# Shaping a nanobody against the HPt domain of Treponema pallidum CheA

A phenylalanine stands out among the aliphatic and acidic side chains on one helical face of this target, the HPt domain of the chemotaxis protein CheA from Treponema pallidum. The binder was a 125-residue nanobody, and each new design was made by substitution in the current lead, meaning the best design so far. All structures were modeled, and the effects on binding are estimates that have not been tested experimentally.

Target sequence: MPMSDYLDAGNEELLKDFFSEAEQQVEQLESNILVIEQDPTNRDAVDEIFRAAHTLKGGAATVEMHELSGFTHAVEDLLDGIRSEKVTVDGAVVDLLLTSLDVIKAMLESR

Starting nanobody: QVQLQESGGGLVQPGGSLRLSCAASGFTFSDYLMSWVRQAPGEGREWVSYILWNGAITYYADSVKGRFTIARDNVKNTLYLLMDSLKSDDTAVYYCARGNIGGGVFNPNEPLIVWGQGTQVTVSS

Predicted starting complex, target first:
């Protein structure tokens, strides 16, 4: 059995697990961004968005989707700024988070 | 001083084409996701297109898909928007924007979005 066939089978399972989890995290991002759009003071929603971005970052790094990992890292940093009250949630922040979701979806669909 | 300077706007008939340019200075352009944002009179801002720092991934709003093309030249530090098949609904001021989200390092002491001055696009017969 060629070594590449063995490694390809392992990589296929890892990628399958990643994309399954990524779909769940995208759904979490979308629902919680809509919550903060209506209630910018909802700290639980911000925490959920942060956790989803953090999970996507780690998973993307594991499957070597480096652009996605770097982008979600930047999203995570913005959310940490919100959690530490260095960034105030307003229309511009919501717009950035919604557009970030669109970019994440595009990156996932390009694979 | 971060600066973004748009050019290339103007008056064009429906179905026409324009190319917008945005000259960037005062920062490492190739580190940032860049975008085009438009605002019609009396309306909110619409994010029409994004391009990743290395140009590998692009995004378009549904309203402009298939008609607009975003591009960047990281050697010339210039962002472009090629607009074809223009419609009256495309009439707006178009802004080049640098977000604090992308491949660059997030700095909470910087503005979330750095805006250019804007360039007027008017689509009218």

Numbering runs sequentially along each chain, with no antibody scheme applied, and all substitutions are in the nanobody. The starting sequence had no reliable predicted binding pose.

## 1. I57Y

I57Y probably made no difference to predicted binding. It replaced a branched aliphatic side chain in CDR2 with a larger aromatic one, but neither version docked convincingly, so there were no trustworthy contacts to compare. The starting nanobody remained the current lead.

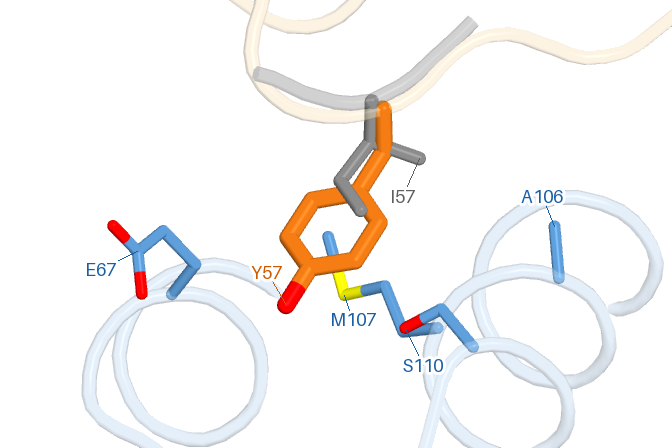
I57Y, with the old side chain in gray, the new one in orange, and target Glu67, Ala106, Met107 and Ser110 in blue. These views use one predicted model apiece and draw its polar contacts as dashes; only those that persist from model to model count as bonds in the text.

## 2. I57V and F106Y

For I57V with F106Y, the computed verdict was inconsequential. Trimming a carbon from the CDR2 residue and adding a hydroxyl to a CDR3 ring still left the nanobody without a dependable pose. Neither substitution was carried forward.

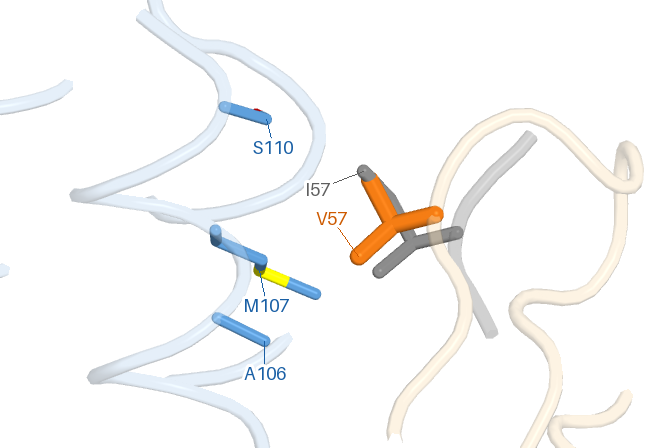
I57V beside target Ala106, Met107 and Ser110.

## 3. L112V

With L112V, the nanobody was predicted to grip the target better. A credible pose appeared, with Val112 in CDR3 resting against target Val93 and Leu96. Valine is shorter than leucine and branches closer to the backbone, which may have helped the loop settle on this hydrophobic patch, though there was no reliable leucine pose for comparison. This design became the current lead.

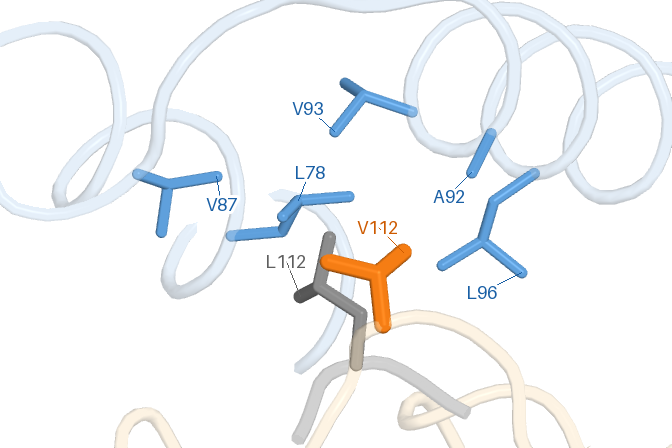
L112V among target Leu78, Val87, Ala92, Val93 and Leu96.

## 4. F106Y and N107Y

The predicted change in binding for F106Y with N107Y was a large increase. In CDR3, Phe106 had lain against target Asp77, Leu78 and Val87, whereas Tyr106 met target Ala74, Asp77 and Leu78. Binder Val112 also gained target Ala92. Binder position 107 made no consistent contact as either asparagine or tyrosine.

Tyrosine plausibly suited a spot where hydrophobic surface borders an acid, but this design alone could not divide the credit. Both substitutions entered the current lead.

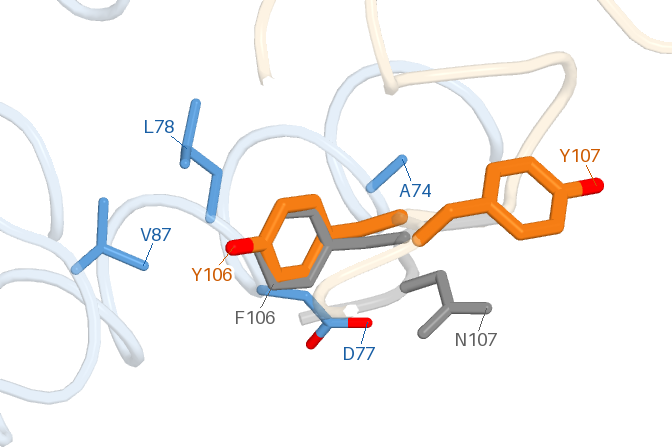
F106Y and N107Y with target Ala74, Asp77, Leu78 and Val87.

## 5. I57V and G103R

I57V with G103R probably impaired binding, going by the models. Binder Ile57 had spanned target Ala106, Met107 and Ser110, while the shorter valine reached only Ala106. Position 103 in CDR3 had no lasting partner before or after. The cost could have come from thinner CDR2 packing or from replacing a flexible glycine with a bulky, charged residue. The pair was dropped.

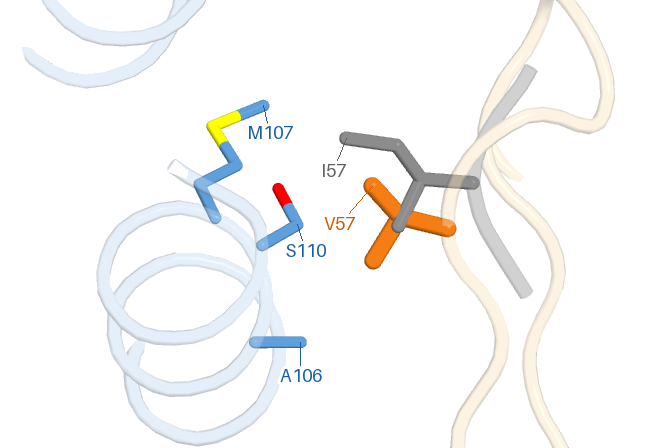
I57V near target Ala106, Met107 and Ser110.

## 6. L52V and Y106R

The modeled verdict on L52V with Y106R was strongly detrimental. Leu52 in CDR2 had contacted target Met107, and binder Tyr106 had covered target Ala74, Asp77 and Leu78. Afterward, no reliable pose remained. Arginine might look like a natural partner for that aspartate, but this design gave up an aromatic ring and shortened a hydrophobic contact together, and either could have been responsible. The current lead stood.

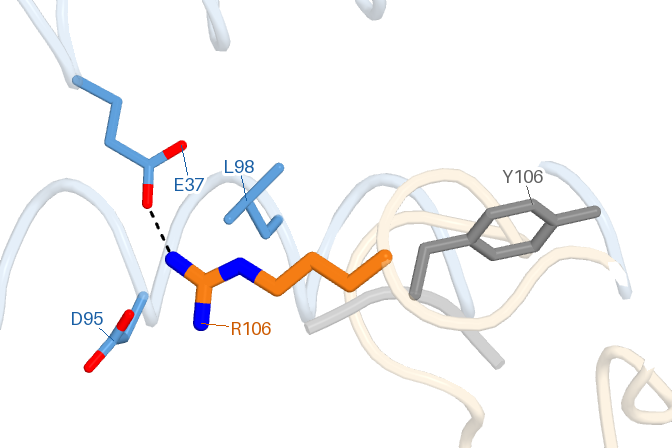
Y106R, with the earlier binder laid onto the new pose, alongside target Glu37, Asp95 and Leu98.

## 7. V112P

With V112P, the expected grip on the target was far worse. Binder Val112 had nestled against target Ala92, Val93 and Leu96, and the proline variant could not be placed with confidence. Proline restricts the backbone and lacks an amide hydrogen, which may have disturbed CDR3 in this particular sequence context. Valine stayed.

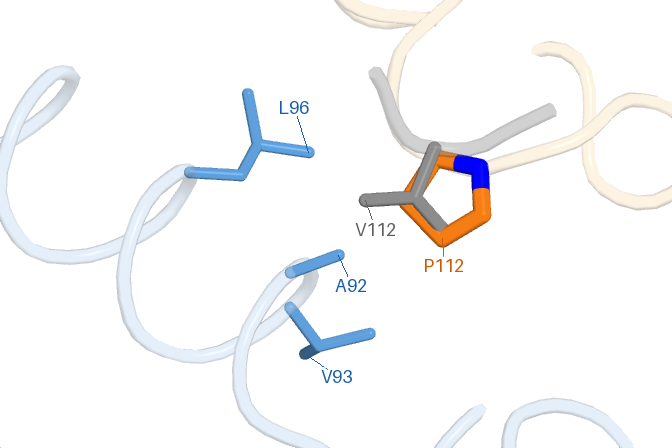
V112P beside target Ala92, Val93 and Leu96.

## 8. G103R and V105Y

For G103R with V105Y, computed binding decreased. Binder Arg103 formed a salt bridge to target Glu67 where glycine had no steady contact, but binder Asn54 lost its hydrogen bond to that same glutamate. Binder Tyr105 only grazed target Ala74, as valine had. Elsewhere, binder Leu33 shifted from target Val103 to Thr99, which also gained a hydrogen bond from binder Trp47.

The salt bridge may simply have traded one polar interaction for another while costing loop flexibility. Neither substitution was kept.

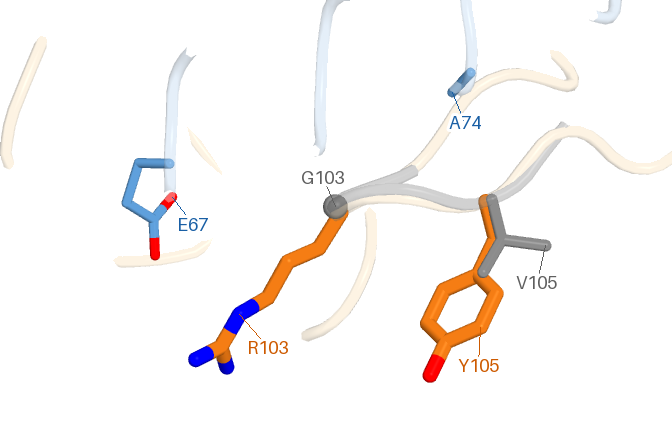
G103R and V105Y with target Glu67 and Ala74.

## 9. I101Y

I101Y was predicted to impair binding severely. Ile101 in CDR3 had occupied a hydrophobic patch formed by target Phe71, the phenylalanine mentioned at the outset, with Val75, Leu78 and Leu96. With tyrosine, the docking became unreliable. A long, rigid ring with a polar tip was presumably hard to accommodate there, and the current lead kept isoleucine.

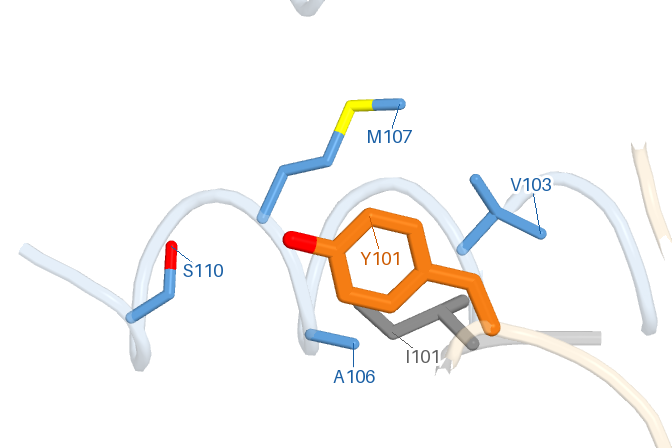
I101Y, with the earlier binder laid onto the new pose, alongside target Val103, Ala106, Met107 and Ser110.

## 10. Y106W

Y106W came out as highly detrimental in the predictions. Binder Tyr106 had fitted against target Ala74, Asp77 and Leu78, but tryptophan left no convincing complex. Aromatic character alone was apparently insufficient: the indole may have been too broad, and it also lacked the hydroxyl. The substitution was discarded.

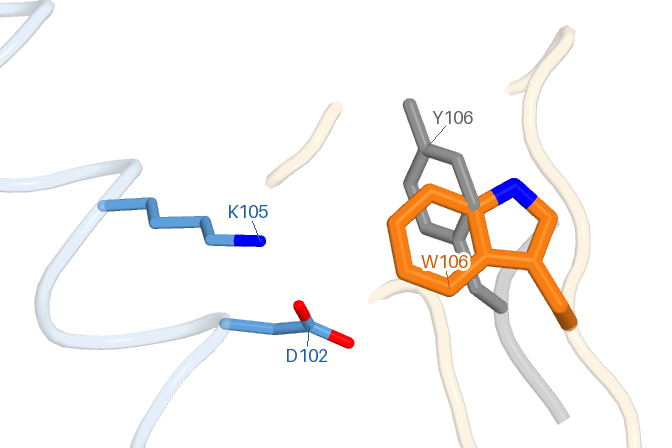
Y106W, with the earlier binder laid onto the new pose, alongside target Asp102 and Lys105.

## 11. G99L and N100G

With G99L and N100G, the modeled grip was about the same. In CDR3, Gly99 had only brushed target Leu96, whereas leucine packed against both Leu96 and Thr99 of the target. Binder position 100 stayed at the fringe of target Leu96, and binder Leu33 gained target Phe71. The added packing brought no clear benefit, perhaps because the new glycine offset it. The current lead was unchanged.

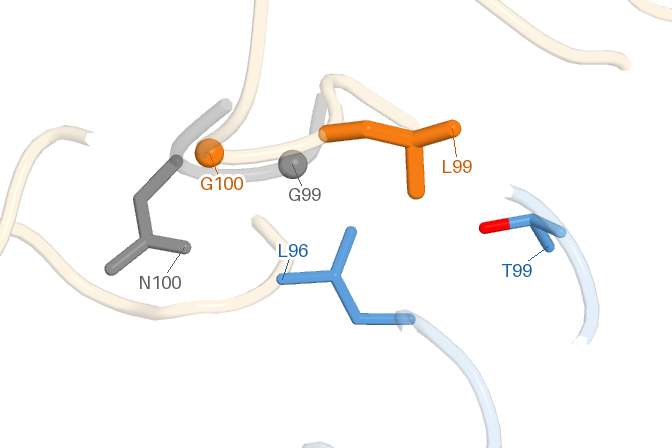
G99L and N100G beside target Leu96 and Thr99.

## 12. G99L and V112P

G99L with V112P probably made little difference to computed binding. Binder Leu99 again reached target Leu96 and Thr99, while Pro112 kept target Ala92 but let go of Val93 and Leu96. Binder Leu33 and Tyr50 gained target Phe71 and Val103, respectively. Binder Trp53, Asn54 and Ile113 lost their respective contacts with target Met107, Glu67 and Ala92.

Since proline alone had been so damaging in design 7, the leucine apparently compensated, possibly by taking over the packing on target Leu96. The pair was not adopted.

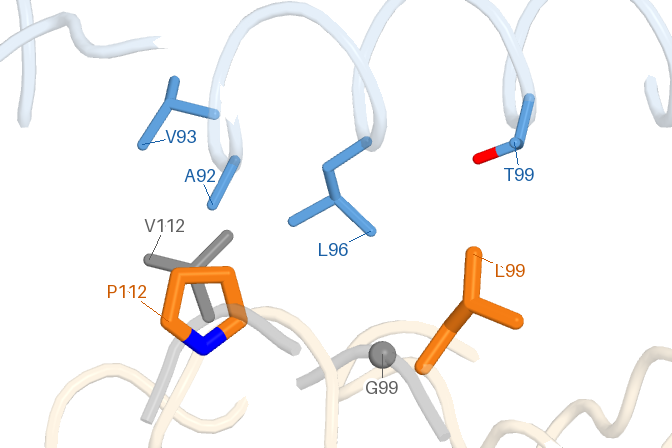
V112P and G99L with target Ala92, Val93, Leu96 and Thr99.

## 13. I101V

The predicted effect of I101V was a large decrease in binding. Valine retained target Phe71, Val75 and Leu78 and added Ala74, but no longer reached Leu96. Binder Trp47 gained a hydrogen bond to target Thr99, binder Tyr50 met target Val103, and binder Gly103 formed a backbone hydrogen bond with the backbone of target Phe71.

Losing target Leu96 may have mattered in this background, although the contacts did not fully explain so large a drop. Isoleucine stayed.

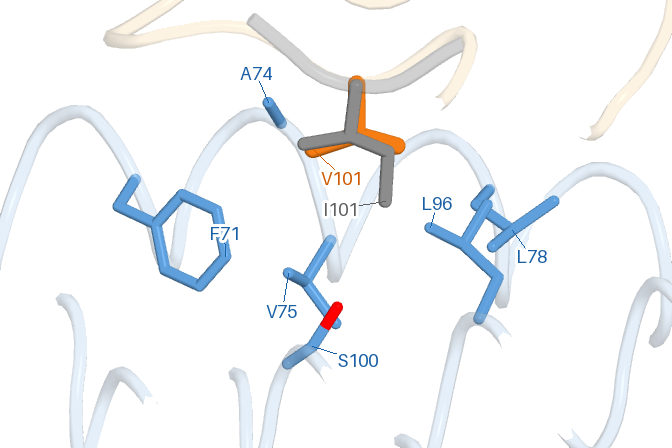
I101V among target Phe71, Ala74, Val75, Leu78, Leu96 and Ser100.

## 14. Y106F

The computed verdict on Y106F was strongly detrimental. Phenylalanine touched target Ala74, Asp77 and Leu78 just as tyrosine had, and the only contact lost was between binder Trp53 and target Met107. This reversion isolated the hydroxyl and suggested that F106Y had contributed in design 4. No hydrogen bond from that hydroxyl to the target was identified, so the reason remained uncertain. Tyrosine was retained.

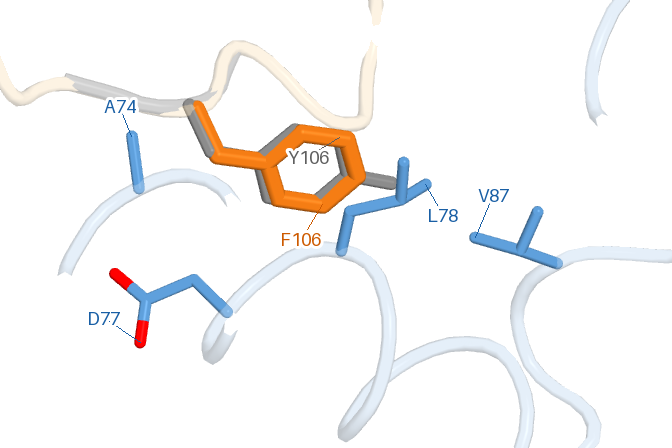
Y106F with target Ala74, Asp77, Leu78 and Val87.

## 15. I113W

With I113W, the nanobody was expected to hold the target better. Ile113 in CDR3 had contacted only target Ala92. Tryptophan spread across target Ala92, Asp95, Leu96 and Thr99 and hydrogen-bonded to the backbone of Ala92. An indole offers both a broad face and a hydrogen bond donor, which likely suited this stretch of helix. This became the current lead.

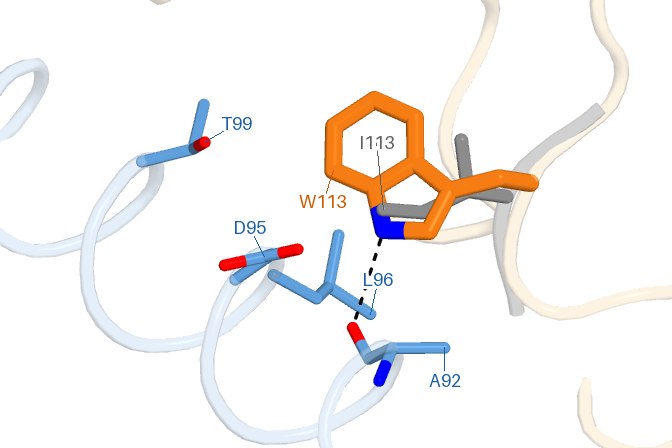
I113W beside target Ala92, Asp95, Leu96 and Thr99.

## 16. I57T and I101G

For I57T with I101G, the predicted change in binding was essentially none. Binder Thr57 preserved isoleucine's contacts with target Ala106 and Met107. Binder Ile101 had engaged target Ala74, Val75, Leu78 and Leu96, while glycine merely skimmed Ala74. Binder Leu33, Trp47 and Tyr50 gained packing on target Phe71, Thr99 and Val103, respectively. Binder Tyr50 lost its hydrogen bond to target Asp102, and binder Trp53 and Tyr106 lost target Met107 and Ala74.

That tolerance was surprising after design 13. Glycine may have let the interface resettle, or binder Trp113 or Thr57 may have cushioned the loss. The current lead stood.

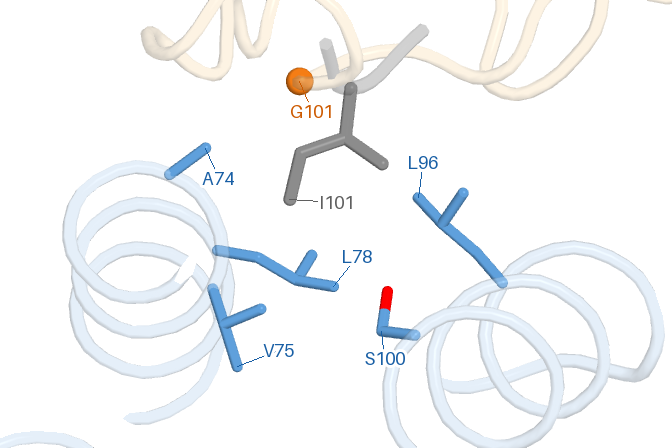
I101G among target Ala74, Val75, Leu78, Leu96 and Ser100.

## 17. Y50H and V105M

Y50H with V105M probably improved binding, according to the models. His50 in CDR2 lay against target Thr99 and Asp102 and hydrogen-bonded to the aspartate, as tyrosine had. Met105 in CDR3, like valine, scarcely reached target Ala74. A compact polar ring is a reasonable neighbor for a carboxylate, but the unchanged contacts neither explained the gain nor assigned it to one substitution. Both joined the current lead.

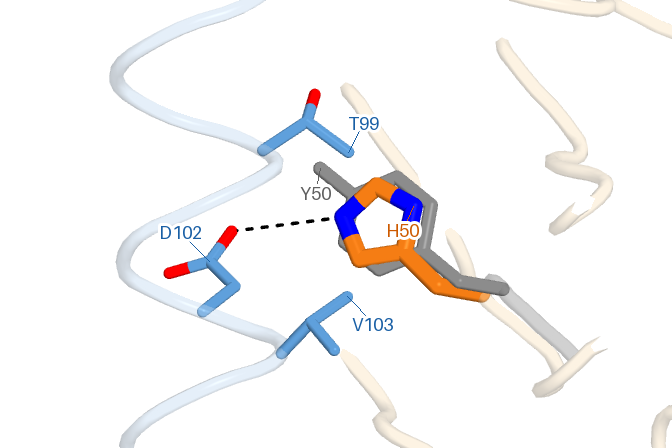
Y50H with target Thr99, Asp102 and Val103.

## 18. N54T and W113K

N54T with W113K was judged highly detrimental to modeled binding. Asn54 in CDR2 had hydrogen-bonded to target Glu67, and binder Trp113 had covered target Ala92, Asp95, Leu96 and Thr99. No dependable pose survived. Threonine has less reach than asparagine and lysine lacks the indole's flat surface, so either change could have hurt. Both were rejected.

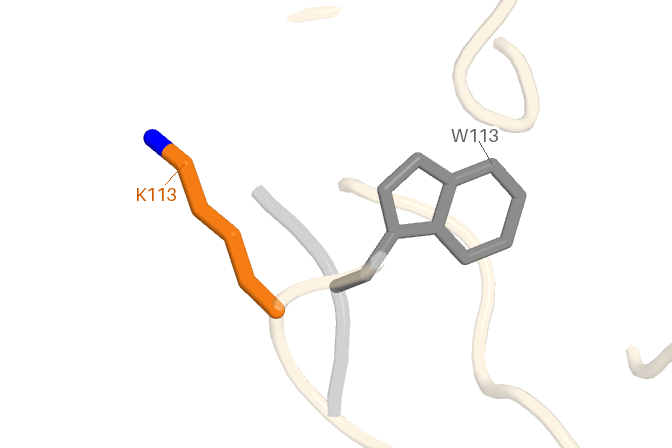
W113K, with the earlier binder laid onto the new pose and no target residues drawn.

## 19. N100V and G102V

With N100V and G102V, the predicted grip was much weaker. Binder Val100 packed against target Phe71, Ala74 and Leu96, where asparagine had only brushed Leu96. Binder position 102 went from grazing target Phe71 and Ala74 to grazing Ala74 alone. In CDR2, Leu52 gained target Glu67 and Phe71, and Trp53 gained target Gly70. However, binder His50 lost both its packing and its hydrogen bond with target Asp102, and binder Ile57 lost target Ala106.

The branched residues may have reshaped CDR3 and pulled CDR2 out of position. Neither was kept.

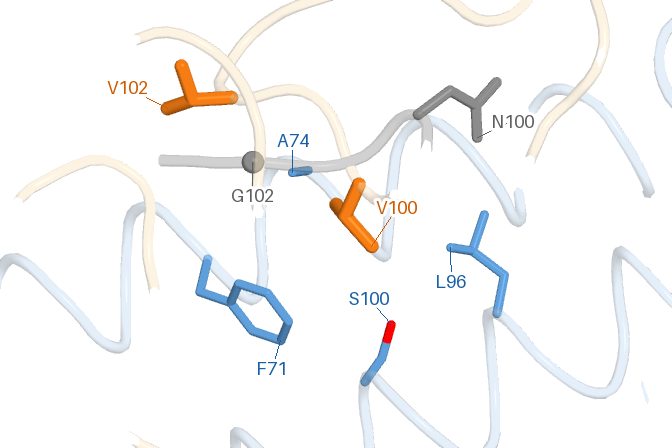
N100V and G102V with target Phe71, Ala74, Leu96 and Ser100.

## What the predictions favor

Design 17 was the best overall, carrying Y50H, V105M, F106Y, N107Y, L112V and I113W. Its modeled interface was confident, and its predicted binding was far better than that of the starting nanobody.

Final sequence: QVQLQESGGGLVQPGGSLRLSCAASGFTFSDYLMSWVRQAPGEGREWVSHILWNGAITYYADSVKGRFTIARDNVKNTLYLLMDSLKSDDTAVYYCARGNIGGGMYYPNEPVWVWGQGTQVTVSS

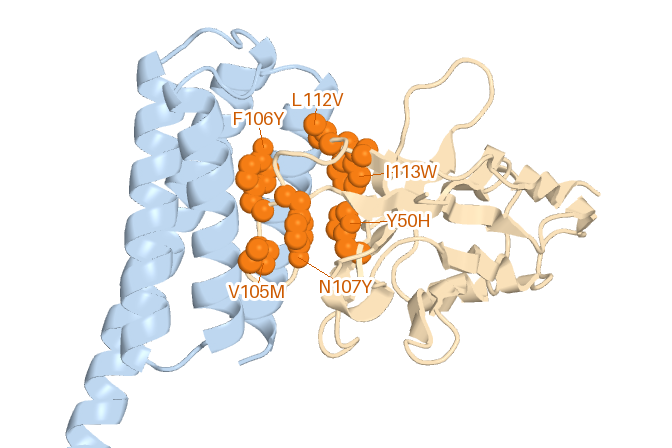
The whole final complex, with the target in pale blue, the binder in pale orange, and side chains that differ from the start as orange spheres.

The predictions favor a CDR3 that covers the target's hydrophobic face with closely fitted side chains. That means valine at binder position 112 against target Ala92, Val93 and Leu96, tryptophan at 113 along the same helix, and specifically tyrosine at 106 beside target Ala74, Asp77 and Leu78. At binder position 101, near target Phe71, isoleucine did much better than valine or tyrosine, although glycine was tolerated in a design that also carried Thr57 and Trp113.

Around that core, the favored model pairs the target's acids with polar partners: binder His50 with target Asp102, binder Asn54 with target Glu67, and framework Arg45 with target Asp95. Hydrophobic support comes from binder Leu33 on target Val103, binder Trp53 on target Phe71, and binder Leu52 and Ile57 on target Met107.

On the binder, the predictions argue against replacing Tyr106 and against proline at 112 without Leu99. Arg103, Lys113 and the valine pair at 100 and 102 also appeared only in poorer designs, though none of those substitutions was tried alone. New contacts, even a salt bridge, often came without better predicted binding, so each is best weighed against what the rest of the interface gives up.